A glutamate on a helix of FliSB, a flagellar secretion chaperone from Pseudomonas aeruginosa, marked the site in this study, placing a negative charge beside a greasy patch of leucine, valine and tyrosine.

The target sequence was: MYAMKAMKQYQQVSIEAQVSDANPHRLIQLLMQGGLERLAQARGAMEREQIPEKGILIGKAIGIIGGLREALDSERGGELAGNLDRLYEYMIARLVEANTSNDTSLLDEVSALLLEVKSGWDGISH

The starting binder, a nanobody, was: QVQLVESGGGLVQAGGSLRLSCAASGFTHPGGILAWFRRAPGKEREFVAAIRWLLGTTYYADSVKGRFTISRDHAKNTVSLQMNSLRPEDTAVYYCAAAEFARPDTIGDPEDYYWGQGTRVTVSA

Here is the predicted structure of the unmutated complex.
């Protein structure tokens, strides 16, 4: 029930109304978009030295990526699901480091990777 | 410690094909990139193709799109470049390269890559 787990994580973000009517594929799209938005907001907060706000936004992004991890169906997804799980784990570790170091380049790294994943997800027929 | 060992270079006629291979031992970064660059005589190193190691997303220089195909094999820890419809201007030393990370818009920037020793490809008219 990977979409339901991802949805619970996503309910901590501001686009909750959009997800109430979406199919599972659309729910994952919205979750990924919400993650990208939180990372962009965190980057801006970090640049402006708004440390409490930056920490909250990074925490939300970590929660979203954790939800994406829990939504993976390793039995049906095979090697791709395993690769995505490893990538999501890495992204979370990089976000923790970004938060402690205030290094915007680490936020940019995670954003680029998440966008790459989303681009592949968006290309799947549904 | 990343070690990159290229193989498969040689002499080939124009219109022919060649497959390059790179053994990428020690490369473990989940968000990492494996790439091919080339250097023709008297020119700067230029980007040819790249693949996001885990995701499999591919990137190509415009000059090789449709002719070259990059692929990876996780079990063998290798990245390969299938080069078809070769032209004399493809003559160069080809380098396998690895980066812990590169954004799609900076994937052609050689600054952050680890480099192999290169393998020579000569395309005769």
């Amino acid at each position: 029930m990977y979409a339901m787990k991802a949805m619970k994580q996503y309910q901590q973000v501001s686009i909750e109304a959009q997800v109430s009517d979406a199919n599972p594929h659309r729910l994952i799209q919205l979750l990924m978009q919400g993650g990208l938005e939180r990372l962009a907001q965190a980057r801006g907060a970090m640049e402006r030295e708004q440390i409490p706000e930056k920490g909250i936004l990074i925490g939300k992004a970590i929660g979203i990526i954790g939800g994406l991890r829990e939504a993976l169906d390793s039995e049906r997804g095979g090697e791709l699901a395993g690769n995505l799980d490893r990538l999501y784990e890495y992204m979370i570790a990089r976000l923790v480091e970004a938060n402690t170091s205030n290094d915007t380049s680490l936020l940019d790294e995670v954003s680029a990777l998440l966008l790459e994943v989303k681009s592949g997800w968006d290309g799947i027929s549904h | 410690q990343v070690q990159l060992v290229e193989s498969g270079g040689g002499l080939v006629q124009a219109g022919g094909s060649l497959r390059l291979s790179c053994a990428a031992s020690g490369f473990t970064h989940p968000g990492g990139i494996l790439a091919w660059f080339r250097r023709a005589p008297g020119k700067e190193r230029e980007f040819v193709a790249a693949i996001r190691w885990l995701l499999g997303t591919t990137y190509y220089a415009d000059s090789v799109k449709g002719r070259f195909t990059i692929s990876r094999d996780h079990a063998k820890n290798t990245v390969s470049l299938q080069m078809n419809s070769l032209r004399p201007e493809d003559t160069a030393v080809y380098y396998c390269a690895a980066a812990e990370f590169a954004r799609p818009d900076t994937i052609g920037d050689p600054e952050d890559y680890y480099w192999g020793q290169g393998t020579r490809v000569t395309v005769s008219a």

Every structure and every verdict on binding here came from computation, not measurement. Residues are numbered sequentially along each chain, not by an antibody scheme.

That glutamate, the target's Glu116, began with a salt bridge to binder Arg52 and hydrogen bonds to binder Thr57 and Tyr59, all in CDR2. Each variant was built on the best design so far, called the parent.

The first variant changed proline 104 to phenylalanine in CDR3, where the proline had no lasting contact with the target. After this change, the binder was predicted to bind far more loosely, and the parent was kept. No reliable pose emerged, so contacts could not explain the loss.

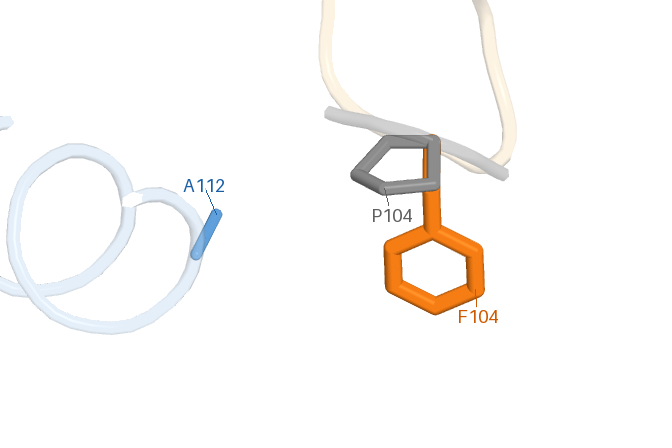
Proline 104 to phenylalanine near target Ala112, with the old side chain gray, the new one orange and target residues blue. The close-ups each come from a single predicted structure, whose polar contacts are dashed; the description keeps to bonds found in a majority of the models.

Next came leucine 54 to isoleucine in CDR2. The leucine lay against target Asn83 and Arg86, and its backbone hydrogen-bonded to Asn83. With isoleucine, the modelled complex was far less stable, and the change was dropped. The binder could not be placed with confidence; perhaps branching closer to the backbone suited this parent's loop poorly.

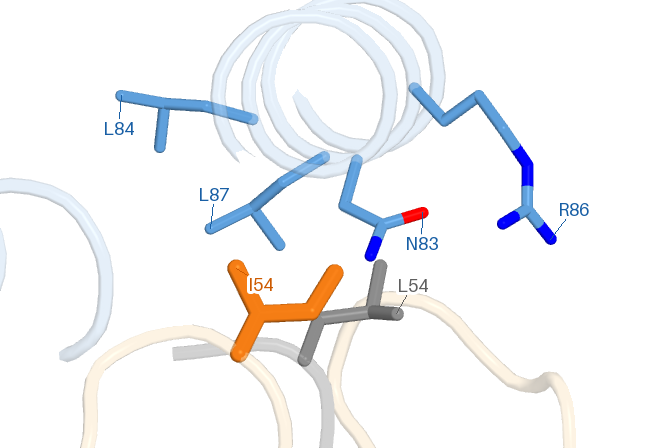
Leucine 54 to isoleucine, with target Asn83, Leu84, Arg86 and Leu87.

Changing glycine 31 to tryptophan enlarged a CDR1 residue that only grazed target Leu87, Tyr90 and Leu113. In this variant, the binder's predicted hold was far weaker. It found no convincing pose, plausibly because the bulky indole exceeded the available space.

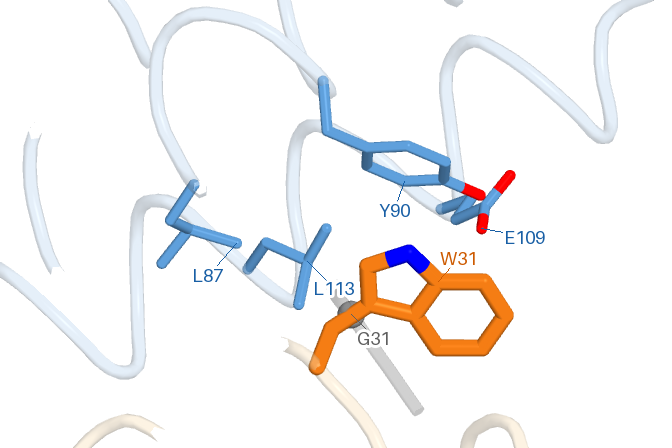
Glycine 31 to tryptophan, with target Leu87, Tyr90, Glu109 and Leu113.

The neighbouring change, proline 30 to methionine, removed a ring that rested on target Tyr90. The computed effect was much weaker binding. The new placement was uncertain, but a flexible chain may have sacrificed both loop rigidity and proline's snug fit against an aromatic ring.

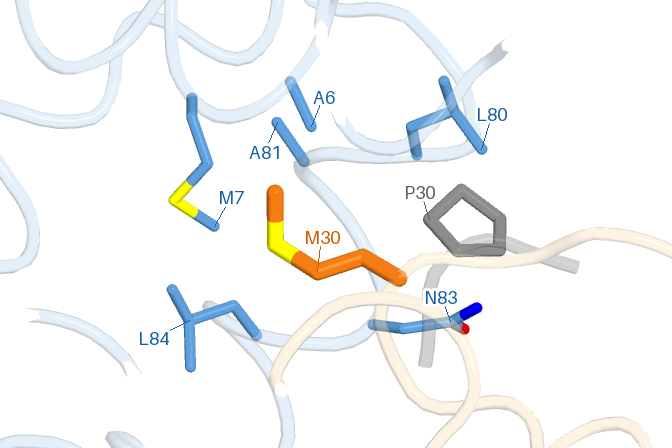
Proline 30 to methionine, with the old binder overlaid on the new pose near target Ala6, Met7, Leu80 and Asn83.

One variant combined proline 30 to valine, glycine 31 to tyrosine, arginine 52 to phenylalanine and leucine 55 to lysine. The first two sat by target Tyr90; the arginine met target Leu113 and Glu116, and the leucine met Leu87, Glu116 and Val117. After these changes, the binder was expected to bind far more loosely, leaving the starting design as parent. No dependable pose appeared. Losing the salt bridge and putting charge on a greasy patch were plausible causes, though neither was isolated.

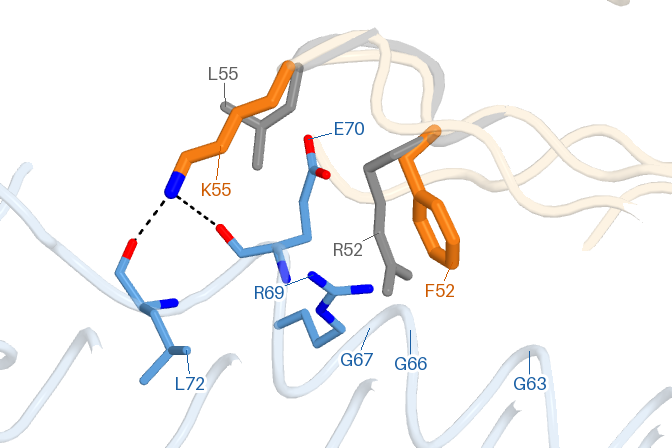
Leucine 55 to lysine and arginine 52 to phenylalanine, with the old binder overlaid on the new pose near target Gly66, Arg69 and Glu70.

Another combined glycine 31 to alanine, phenylalanine 101 to arginine, arginine 103 to histidine and proline 104 to phenylalanine. Of the old residues, only Phe101 packed firmly, against target Glu109, Ala112 and Leu113. With these changes, the complex was predicted to be more stable, and this variant became the parent. Binder Ala31 nestled against target Tyr90 and Leu113, and Phe104 reached target Ala112, while Arg101 and His103 made no persistent contact. A methyl group may have fitted where tryptophan could not, but no single change could claim the gain. Notably, Phe104 had been harmful on its own.

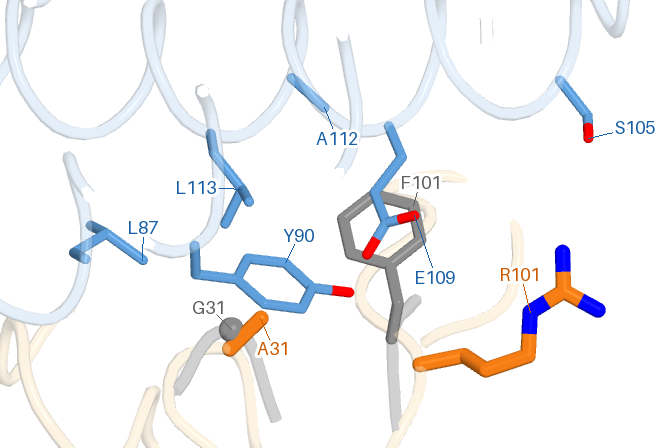
Glycine 31 to alanine and phenylalanine 101 to arginine, with target Tyr90, Glu109, Ala112 and Leu113.

Leucine 54 to isoleucine was then tried on this parent, whose leucine still touched target Asn83 and Arg86. In this variant, the modelled hold was slightly stronger, and the change was carried forward. Ile54 kept only the packing against Asn83, while binder Pro30 picked up Arg86. Binder Arg52 stopped packing against target Glu116, and framework His74 lost its hydrogen bond to target Glu79. These contacts did not explain the gain, but the reversal suggested that position 54 depended on the surrounding loops.

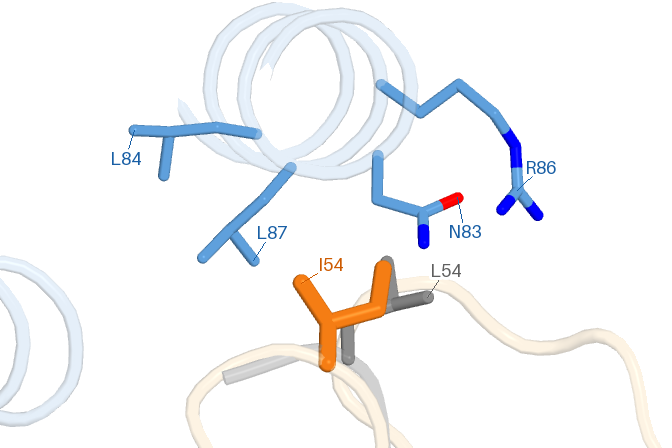
Leucine 54 to isoleucine beside target Asn83, Leu84, Arg86 and Leu87.

Histidine 29 to serine shortened a CDR1 side chain that now leaned on target Tyr90. The predicted effect was weaker binding, so the parent stayed. Serine merely brushed target Arg86, and although binder Pro30 gained target Leu87, Ala31 lost target Leu113. Serine was probably too small to replace the packing between rings.

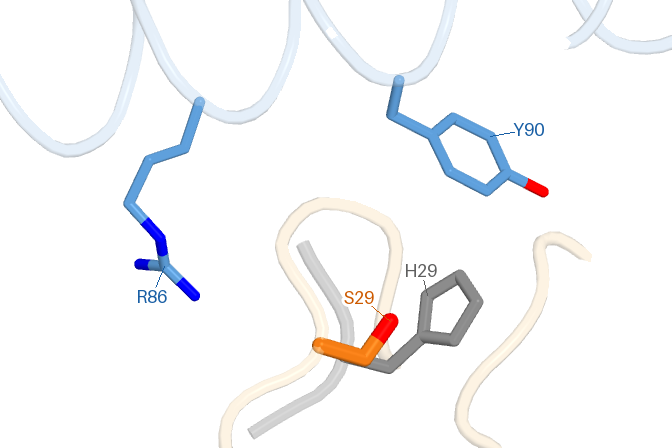
Histidine 29 to serine, with target Arg86 and Tyr90.

Histidine 29 to tyrosine, isoleucine 54 to proline, threonine 57 to leucine and alanine 102 to valine came together. The old residues touched target Tyr90, Asn83, Glu116 and Leu113, respectively. After these changes, the binder was predicted to bind far more loosely, and none was kept. Without a trustworthy pose, the missing threonine hydroxyl and a proline constraining CDR2 remained only suspects.

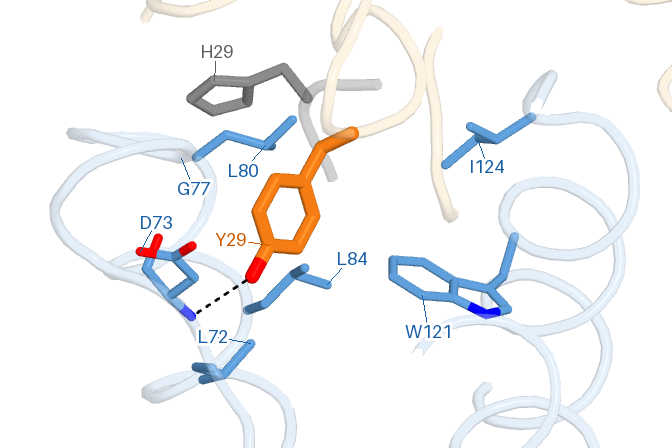
Histidine 29 to tyrosine, with the old binder overlaid on the new pose near target Leu72, Leu80 and Trp121.

A further variant joined alanine 31 to aspartate, threonine 57 to tyrosine, tyrosine 59 to proline and alanine 102 to tyrosine. Both alanines touched target Leu113, Ala31 also met target Tyr90, and the other two hydrogen-bonded to target Glu116. With this set, the computed complex was far less stable, and the parent stood. No pose was credible. Burying an acid and disturbing the glutamate's partners could each have contributed.

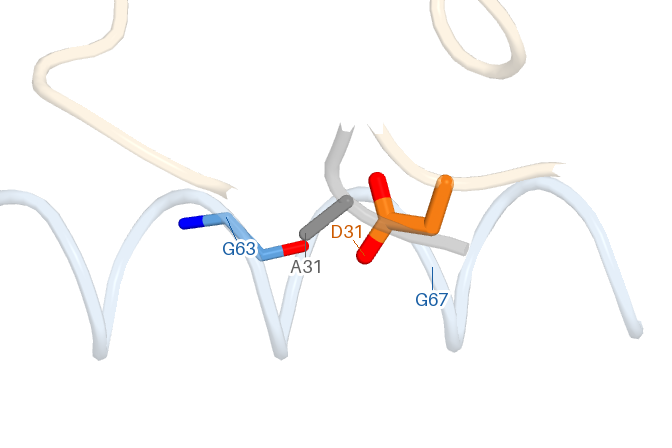
Alanine 31 to aspartate, with the old binder overlaid on the new pose near target Gly63 and Gly67.

Proline 110 to serine altered a CDR3 residue with no regular target contact. In this variant, the predicted hold was slightly stronger, making it the new parent. Serine made no regular contact either, so any benefit was presumably indirect, perhaps through a more pliable loop.

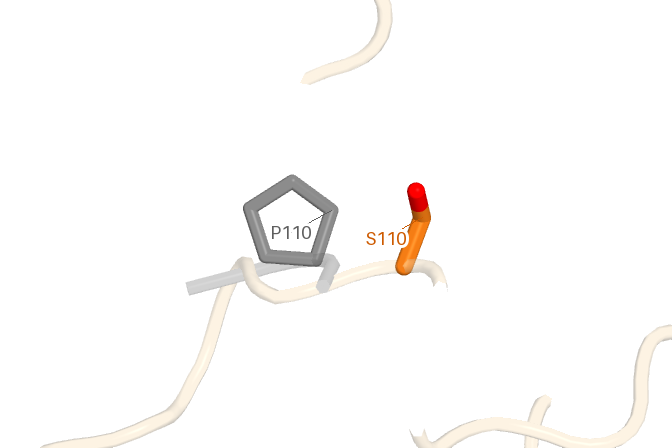
Proline 110 to serine, with no target residue near enough to draw.

Histidine 29 to serine returned on this parent, where the histidine still lay against target Tyr90. The expected effect was slightly weaker binding, and histidine stayed. Serine had no stable contact, but binder Pro30, His74 and Arg101 gained contacts with target Leu87, Asn83 and Arg94, respectively, possibly cushioning the loss.

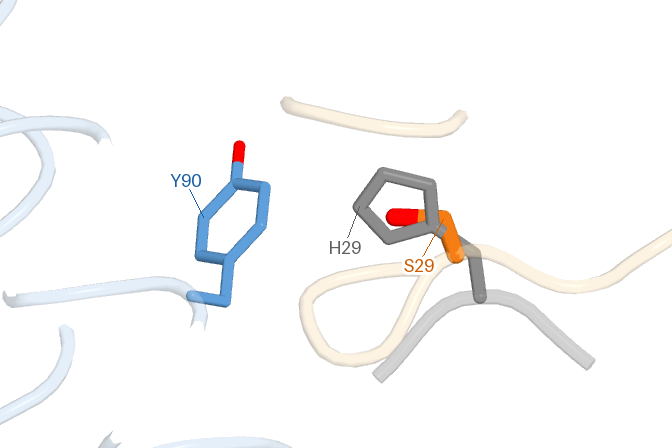
Histidine 29 to serine beside target Tyr90.

Threonine 28 to asparagine changed a CDR1 residue whose backbone hydrogen-bonded to target Arg86. After this change, the binder was predicted to bind about as before, and threonine was retained. The bond survived, probably because it needed no particular side chain. Binder Phe104 gained packing against target Ser105, Asp108 and Glu109 without evident benefit.

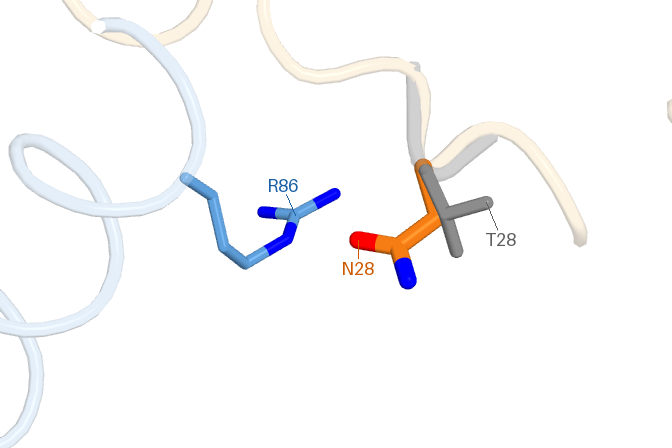
Threonine 28 to asparagine, with target Arg86.

Histidine 29 to valine replaced the ring touching target Tyr90 with a branched hydrocarbon. With valine, the modelled complex was far less stable, and the change was discarded. Valine still touched Tyr90, but binder Pro30 shifted from target Arg86 to Leu87, and binder Leu55 and Thr57 lost packing against target Glu116. New contacts from binder His74 and Phe104 did not compensate. Histidine may therefore have helped position the loops as well as covering the tyrosine.

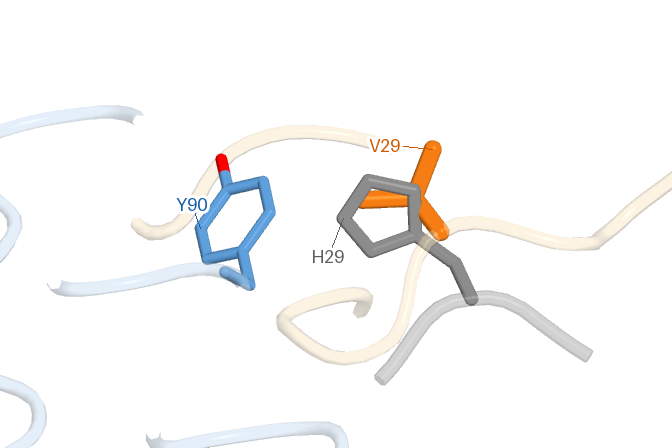
Histidine 29 to valine, with target Tyr90.

Leucine 55 to arginine put a charge where the leucine had fitted against target Leu87, Glu116 and Val117. The predicted effect was much weaker binding, and leucine stayed. No clear pose formed. Despite the nearby glutamate, this spot probably needed a nonpolar group, consistent with the earlier variant carrying lysine here.

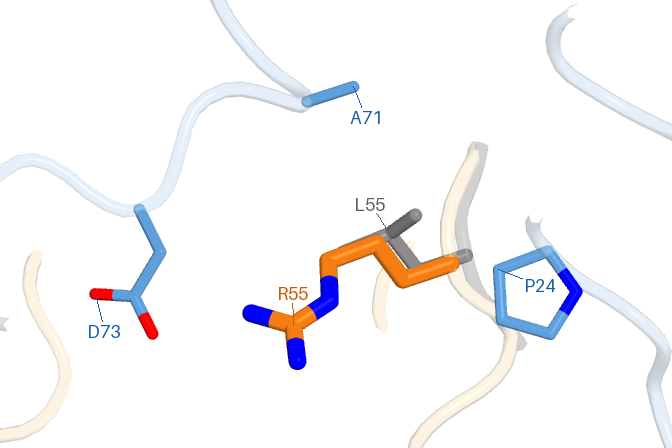
Leucine 55 to arginine, with the old binder overlaid on the new pose near target Pro24, Ala71 and Asp73.

The best design overall carried Ala31, Ile54, Arg101, His103, Phe104 and Ser110. It was predicted to bind far better than the start, with moderate confidence in its interface.

Its sequence was: QVQLVESGGGLVQAGGSLRLSCAASGFTHPAGILAWFRRAPGKEREFVAAIRWILGTTYYADSVKGRFTISRDHAKNTVSLQMNSLRPEDTAVYYCAAAERAHFDTIGDSEDYYWGQGTRVTVSA

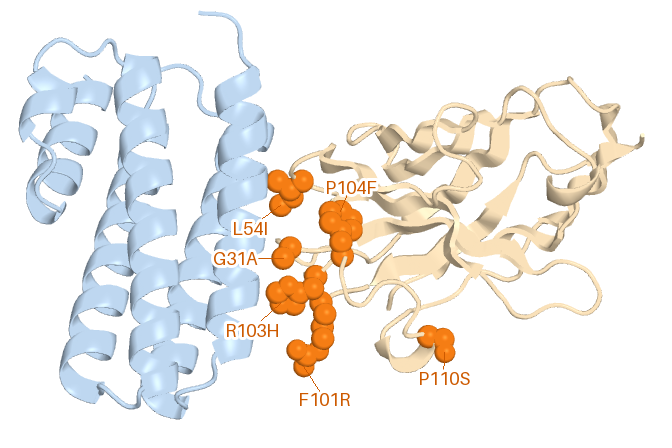
The whole final complex, with the target pale blue, the binder pale orange and side chains differing from the start as orange spheres.

Against this target, the predictions favored polar partners for Glu116, supplied by the binder's charged Arg52 and the hydroxyl of Thr57. Beside them, they favored nonpolar binder Leu55 over target Leu87 and Val117. Around target Tyr90, they preferred the binder's His29 and Pro30 rings and a small residue at position 31, while position 28 held target Arg86 through its backbone.

Other preferences depended on context, including isoleucine at binder position 54 against target Asn83 and phenylalanine at 104, which ended against Glu116. Binder His103 finished against target Asp108 and Glu109, hydrogen-bonding to the latter's backbone, whereas Arg101 sat near target Arg94, a possible repulsion. The predictions argued against bulk at position 31, positive charge at 55, serine or valine at 29 and, on the evidence of combined changes only, removing the glutamate's polar partners.